# Side-chain swaps in a minibinder for a Clan AA aspartic protease

Our target, a Clan AA aspartic protease from a Poribacteria bacterium: MVRGVVIDHSPYVEVEVFGNRSQTVVTALLDTGFSADLCLPIEIGIALGLELWDVVETELADGTLNLEPSYSAHINWNGELRMVDVILTYSDEALVGTGLLEGKSVNIDFRTGEVMIE

Our starting minibinder, 94 residues long: DELEELLALIDEEIEEEVRAMAKYRDEEDDDDALDEEAIEQVLEILKKQYRHYFEKHLDNPDEYDYEEIEGEARYAWDAFNFSANRPKRRRRRQ

In silico complex, binder last:
Amino acid sequence: MVRGVVIDHSPYVEVEVFGNRSQTVVTALLDTGFSADLCLPIEIGIALGLELWDVVETELADGTLNLEPSYSAHINWNGELRMVDVILTYSDEALVGTGLLEGKSVNIDFRTGEVMIE
Amino acid sequence: DELEELLALIDEEIEEEVRAMAKYRDEEDDDDALDEEAIEQVLEILKKQYRHYFEKHLDNPDEYDYEEIEGEARYAWDAFNFSANRPKRRRRRQ
Repeated sequence: MVRGVVIDHSPYVEVEVFGNRSQTVVTALLDTGFSADLCLPIEIGIALGLELWDVVETELADGTLNLEPSYSAHINWNGELRMVDVILTYSDEALVGTGLLEGKSVNIDFRTGEVMIE
Repeated sequence: DELEELLALIDEEIEEEVRAMAKYRDEEDDDDALDEEAIEQVLEILKKQYRHYFEKHLDNPDEYDYEEIEGEARYAWDAFNFSANRPKRRRRRQ
């Protein structure tokens, strides 16, 4: 079970991320509009020493294709080490996307501020 | 200056790695190959990401000197690896 909290009306969870150089814990927004695994600030991703993995195509709203480099990392997800795709962002906010939520149940209780993923 | 020389070396390393990735991708599945225009777009994105990282270090010059920045760049780049032993490619997401 992954646990998190609602902060300022948004659901967050902590994710331990392992790269080739180091490891860190990030607080990531659960973003069901993000269809991949993990998005990290550039500063965090490069400092971790993430491995360039692939290039992915994303379709913009106007139908044009945009290319994004995809990195590889391992995370501790619900007590299991798991390899995930990472996209780097100029934003300072990390995201957990539906790629990590697939096959899971997500409960976000805005009354109590509790977030649970099972 | 020394920072621009470092960034130029990093740009060369990025180009080598991206072109190795592109070659591996093309050999694995010809329909999944990147043409030269796509490679240049990816190179531009990666170079900007690395420059963004190092530019943030320069925002605190008393915290770092150029030898420390060079050491960090080389260490980060040594982990930046695209190898022939790469596992099966994951399904792309959009």

The binder's second helix lay across a largely hydrophobic site that included the target's I42, I46, L52, V55, L67, P69 and Y71. At the edges, binder R25 and K56 formed salt bridges with target D54 and E43, respectively. Every structure and outcome you will meet here was computed, with no experimental measurement behind it.

## Round 1: E63G/A79G

It would seem that E63G/A79G left predicted affinity about where it was. Binder loop position 63 had no steady target contact either way. In helix 3, A79 had rested on target G49, whereas glycine only brushed that area. The lost methyl group apparently mattered little. We kept the start as our working design, which changed only when a round improved on it.

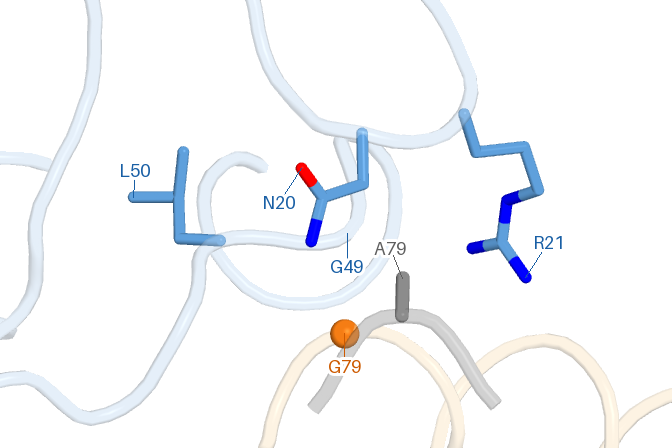
A79G near target N20, R21, G49 and L50, with the old side chain gray, the new one orange and target residues blue. Only one of the repeated predictions is pictured each time, with dashes for its possible hydrogen bonds; the text goes by what most predictions agree on, which may be fewer bonds.

## Round 2: I45L/F82V

Predicted binding under I45L/F82V was impaired. In helix 2, leucine kept I45's contact with target P69 and added E68, but the binder shifted. Loop residue F82 had grazed target L52 and W53, and valine lost that touch. Either the altered branching or the missing ring could have been responsible.

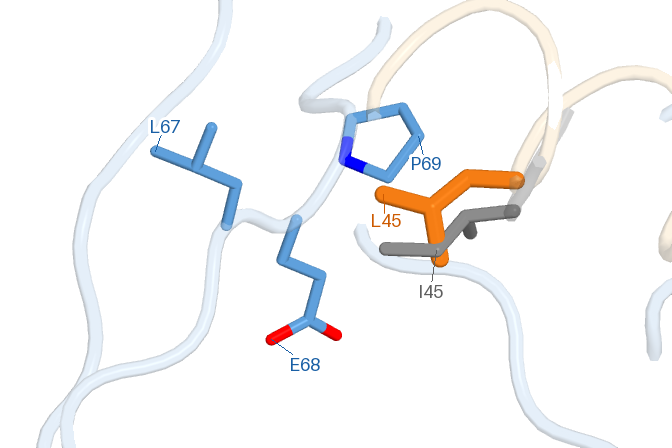
I45L beside target L67, E68 and P69.

## Round 3: L34N/R93L

Where L34N/R93L was made, computed affinity slipped. Binder loop residue L34 had just reached target V55, while the polar asparagine made no steady contact. Near the binder's tail, leucine gave up R93's contact with target S35. This round alone could not tell us which loss mattered.

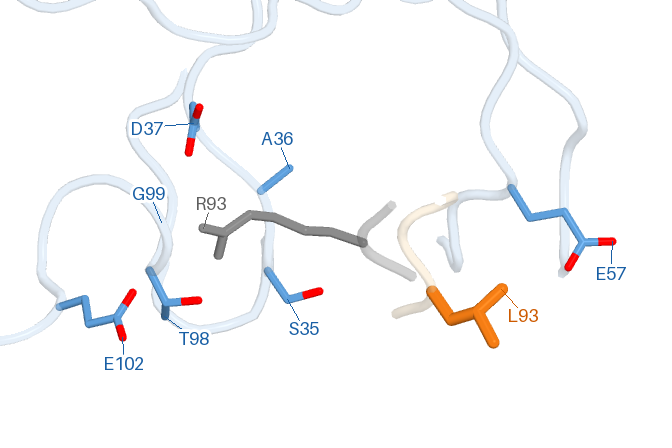
R93L with target residues including S35, A36 and D37.

## Round 4: K48R/Y75E

K48R/Y75E seemed to leave modelled affinity much as it was. In helix 2, arginine skimmed target Y90, as lysine had. In helix 3, glutamate kept Y75's contact with target R21 and added a salt bridge. Why no gain? Perhaps the attraction only repaid the cost of taking water away from the charges.

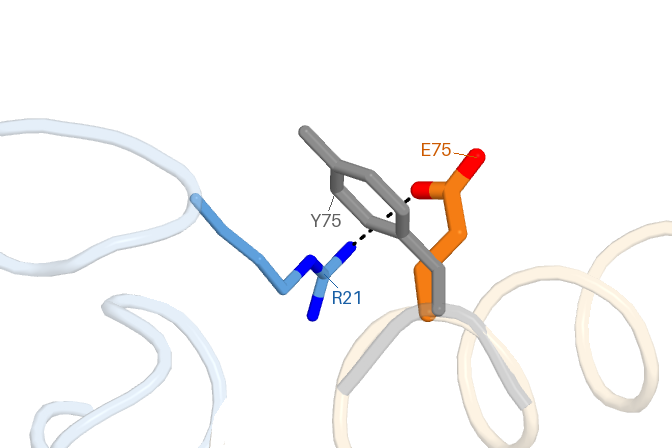
Y75E beside target R21.

## Round 5: E17D/Y75F

Binding under E17D/Y75F was predicted to be preserved. Neither acid at position 17, in helix 1, held a steady target contact. Phenylalanine lay against target R21 just as Y75 had, suggesting that the hydroxyl was dispensable.

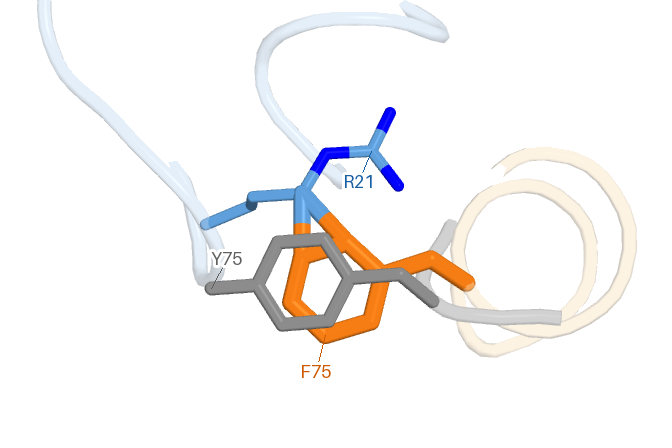
Y75F beside target R21.

## Round 6: Y75R/R90S

With Y75R/R90S, expected affinity held steady. Binder position 90, in helix 4, had no lasting target contact before or after. R75 still lay against target R21, despite their like charges. An acid, a plain ring and a base had now all been tolerated, so position 75 probably contributed little.

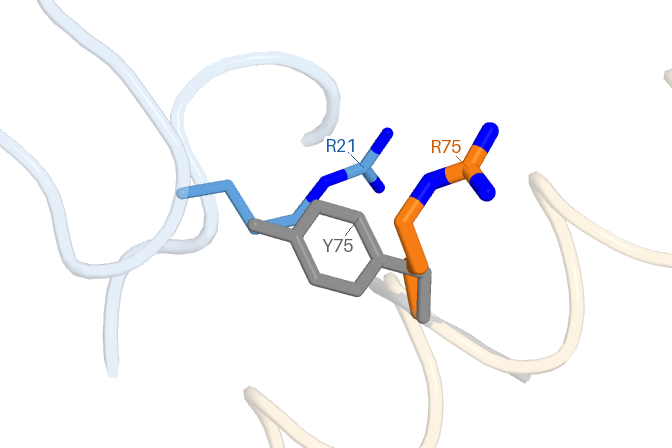
Y75R beside target R21.

## Round 7: Y53E/F82M

It would seem that Y53E/F82M lowered predicted affinity. No reliable pose emerged, so we could not read the new contacts. Y53, in helix 2, had covered target E43, I46 and A47, while F82 had only skirted L52 and W53. Trading that tyrosine for an acid beside target E43 plausibly cost packing and added repulsion, though F82M may have contributed.

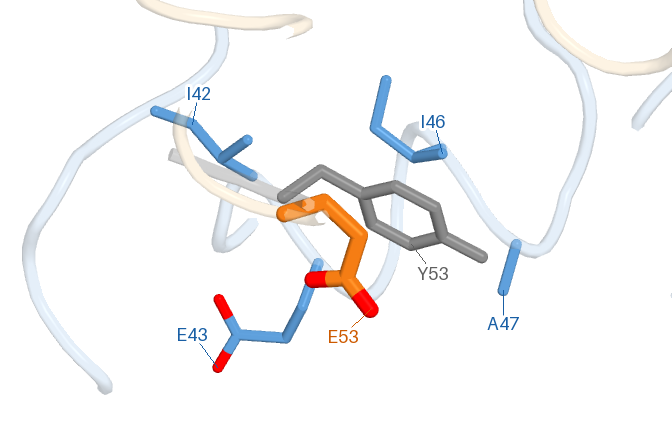
Y53E with target I42, E43, I46 and A47.

## Round 8: E17Y/R93L

Modelled binding under E17Y/R93L was essentially unchanged. The new tyrosine reached target L52, packing against it and hydrogen bonding to its backbone, while L93 again lost target S35. Either the effects cancelled or both were small. If small, L34N becomes the likelier cause of round 3's decline.

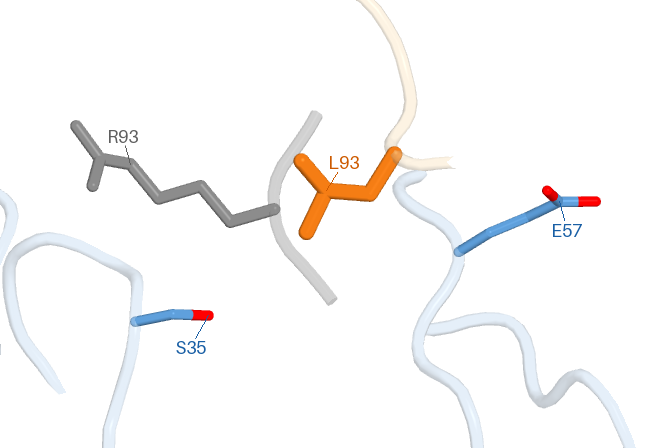
R93L with target S35 and E57, the old binder laid onto the new pose.

## Round 9: V42F/Y53F

Where V42F/Y53F was made, predicted affinity fell. F53 kept the tyrosine's contacts with target E43, I46 and A47. In helix 2, V42 had sat on target V55 and L67; phenylalanine kept V55 but exchanged L67 for L52 and P69. The pose moved, binder L46 lost target L52, and binder R86 lost target W53. The ring at 42 may have been too bulky.

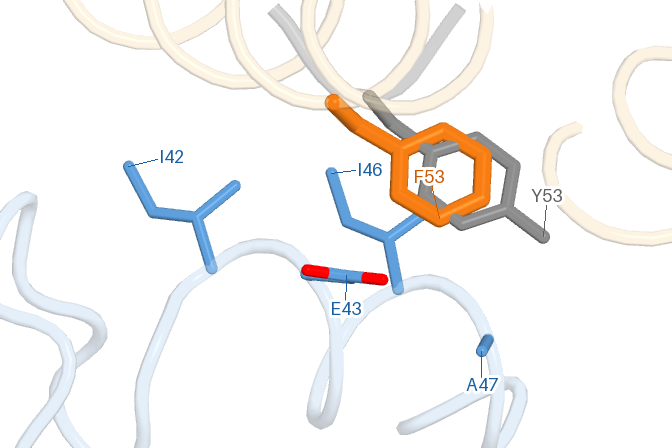
Y53F with target I42, E43, I46 and A47.

## Round 10: N81H/F82Y

N81H/F82Y appeared to leave computed affinity where it was. In helix 3, histidine grazed target E51 and L52, like the asparagine before it. Y82 turned phenylalanine's light touch into packing on target W53. Aromatic rings often pair well, but this closer contact brought no evident benefit.

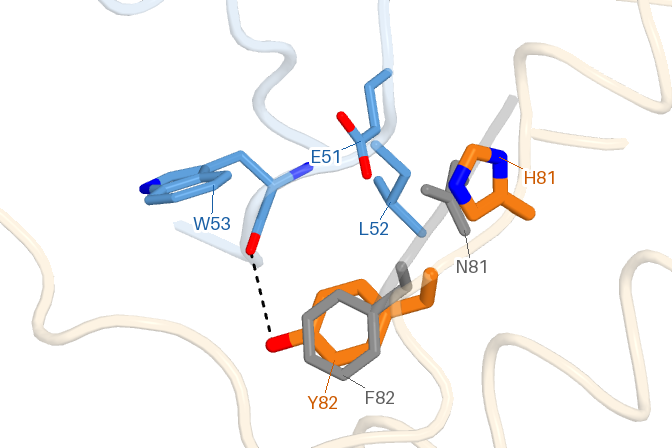
N81H/F82Y beside target E51, L52 and W53.

## Round 11: V42Y/F82L

Binding under V42Y/F82L was predicted to weaken. Y42 left target L67 and spread over L52, V55, E68 and P69, while L82 had no steady contact. Binder S83 picked up target E51 and the L52 backbone, and binder K88 replaced R86 on target W53.

Notice that both rings tried at 42 accompanied a decline, as did every nonaromatic residue at 82. That suggested preferences at both positions, although neither was changed alone.

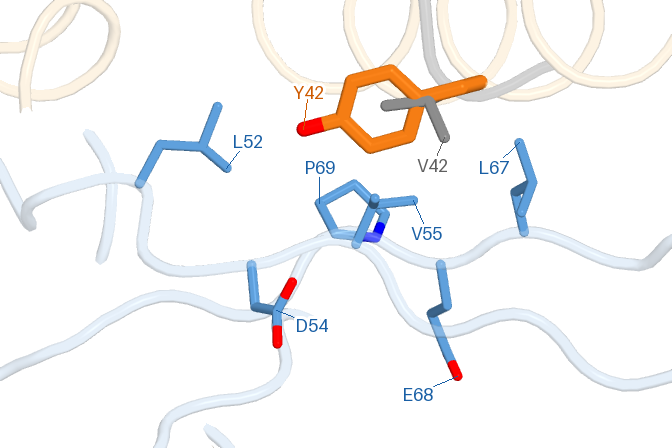
V42Y with target L52, V55, L67, E68 and P69.

## Round 12: E72Y/R93L

With E72Y/R93L, modelled affinity was preserved. Position 72, in helix 3, made no steady target contact with either side chain. L93 once more lost target S35, and binder Q49 came off target L88. With no new contact to compensate, R93 looked dispensable.

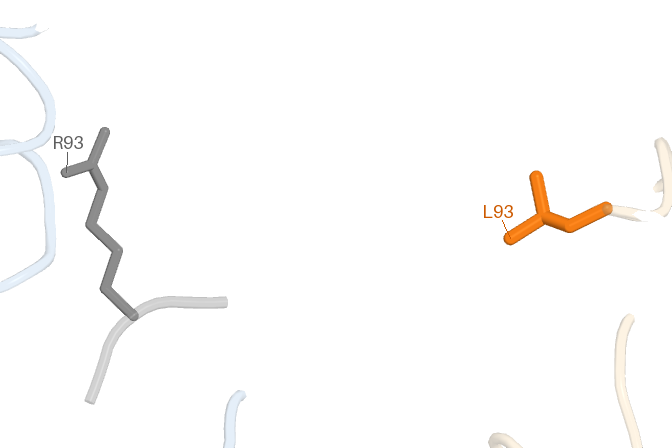
R93L, the old binder laid onto the new pose, with no target residue close enough to draw.

## Round 13: L34F/K48L

It would seem that L34F/K48L left expected affinity lower. F34 packed on target V55, which leucine had only brushed, and L48 stayed at the fringe of target Y90, like lysine. These contacts did not explain the decline.

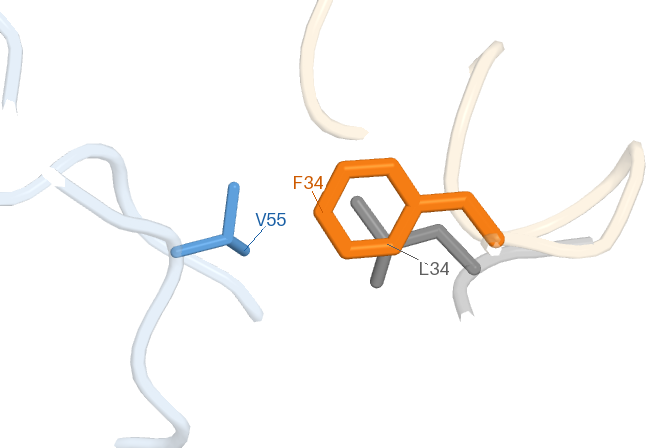
L34F beside target V55.

## Round 14: A38M/Y53F

Predicted binding under A38M/Y53F was improved, and this became the working design. In helix 2, A38 had scarcely reached target L67; the longer methionine lightly touched both L67 and E57. F53 retained target E43 and I46 but no longer packed on A47. Binder Q41 and I45 now settled on target L67, and binder F80 met target E51, although binder L46 lost target L52.

The gain may have come from this fuller cover of L67. We could not credit either swap alone, but seeing Y53F here made V42F the stronger suspect in round 9.

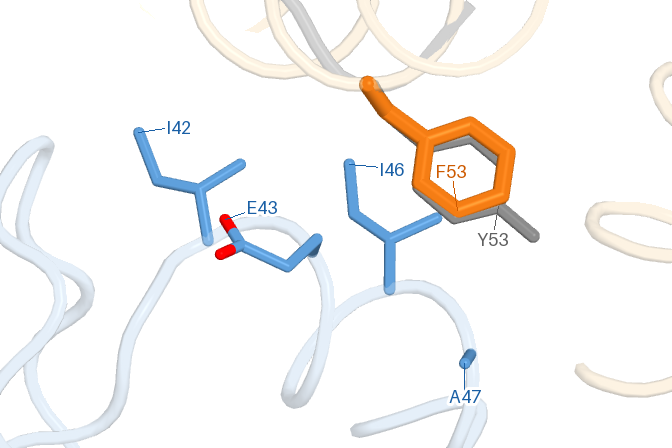
Y53F with target I42, E43, I46 and A47.

## Round 15: N60R/F80I

Where N60R/F80I was added, computed affinity slipped, so we kept the working design. Binder loop position 60 had no steady target contact either way. In helix 3, isoleucine lost F80's contact with target E51. The binder shifted: its I45 left target L67, its L46 regained target L52, and its R92 switched salt bridges from target D54 to D85. The smaller, branched residue at 80 may have unsettled the fit.

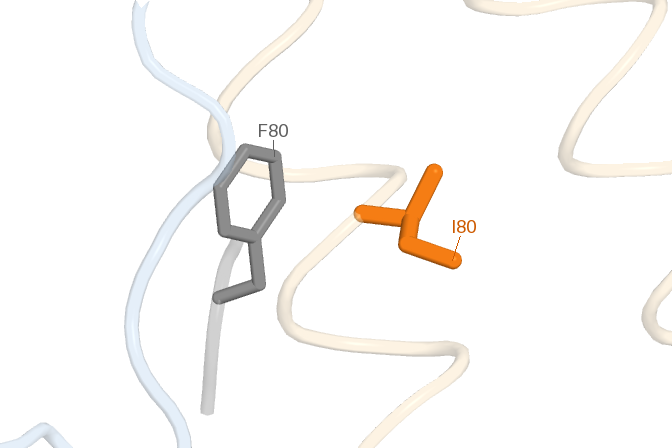
F80I, the old binder laid onto the new pose, with no target residue close enough to draw.

## Round 16: L46K/Q49E

L46K/Q49E seemed to raise predicted affinity, and both swaps joined the working design. In helix 2, L46 had packed on target P69, whereas lysine hydrogen bonded to target Y71. E49 kept glutamine's contact with target I42 and its hydrogen bond to Y71, but lost L88. A tyrosine hydroxyl can both donate and accept, which may suit this pair of partners.

The pose shifted too. The backbone of binder I69 bonded to target R21, and binder E70 reached target G19 and the N20 backbone. Meanwhile binder Y75, F80 and R92 lost target R21, E51 and D54, respectively. The gain could have come from either swap or from this wider rearrangement.

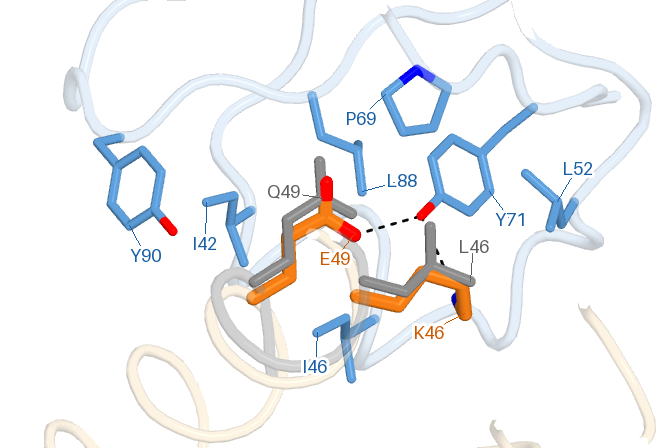
L46K/Q49E with target residues including I42, P69, Y71 and L88.

## The design with A38M/L46K/Q49E/Y53F

This was the best design overall: DELEELLALIDEEIEEEVRAMAKYRDEEDDDDALDEEMIEQVLEIKKKEYRHFFEKHLDNPDEYDYEEIEGEARYAWDAFNFSANRPKRRRRRQ

Its predicted binding was far better than at the start, and its interface was modelled with confidence. Helix 2 still ran across the site, with binder M38 now packed on target E57 and L67, and F53 back on target A47.

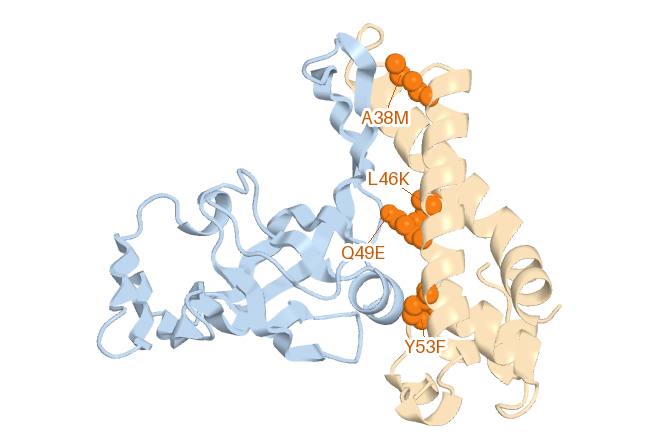
The whole final complex, target pale blue and binder pale orange, with side chains that differ from the start as orange spheres.

## What this target wants from a binder

The predictions favored hydrophobic cover of target V55, L67 and P69: methionine at binder position 38, a compact valine at 42 and isoleucine at 45. They favored an aromatic ring at 53 over target I46, and lysine at 46 with glutamate at 49 as partners for target Y71. These preferences all came from paired swaps.

Among positions never varied, binder M21 covered target L52 through V55, Y50 and H52 met target I46 and I42, and E70 bonded to the target loop from N20 to S22. The positive side chains of binder R25 and K56 matched target D54 and E43.

The predictions argued against large rings at binder position 42 and an acid at 53 and, more tentatively, against replacing L34 or removing the rings at 80 and 82. Extra contacts from positions 17, 75 and 82 brought no predicted gain.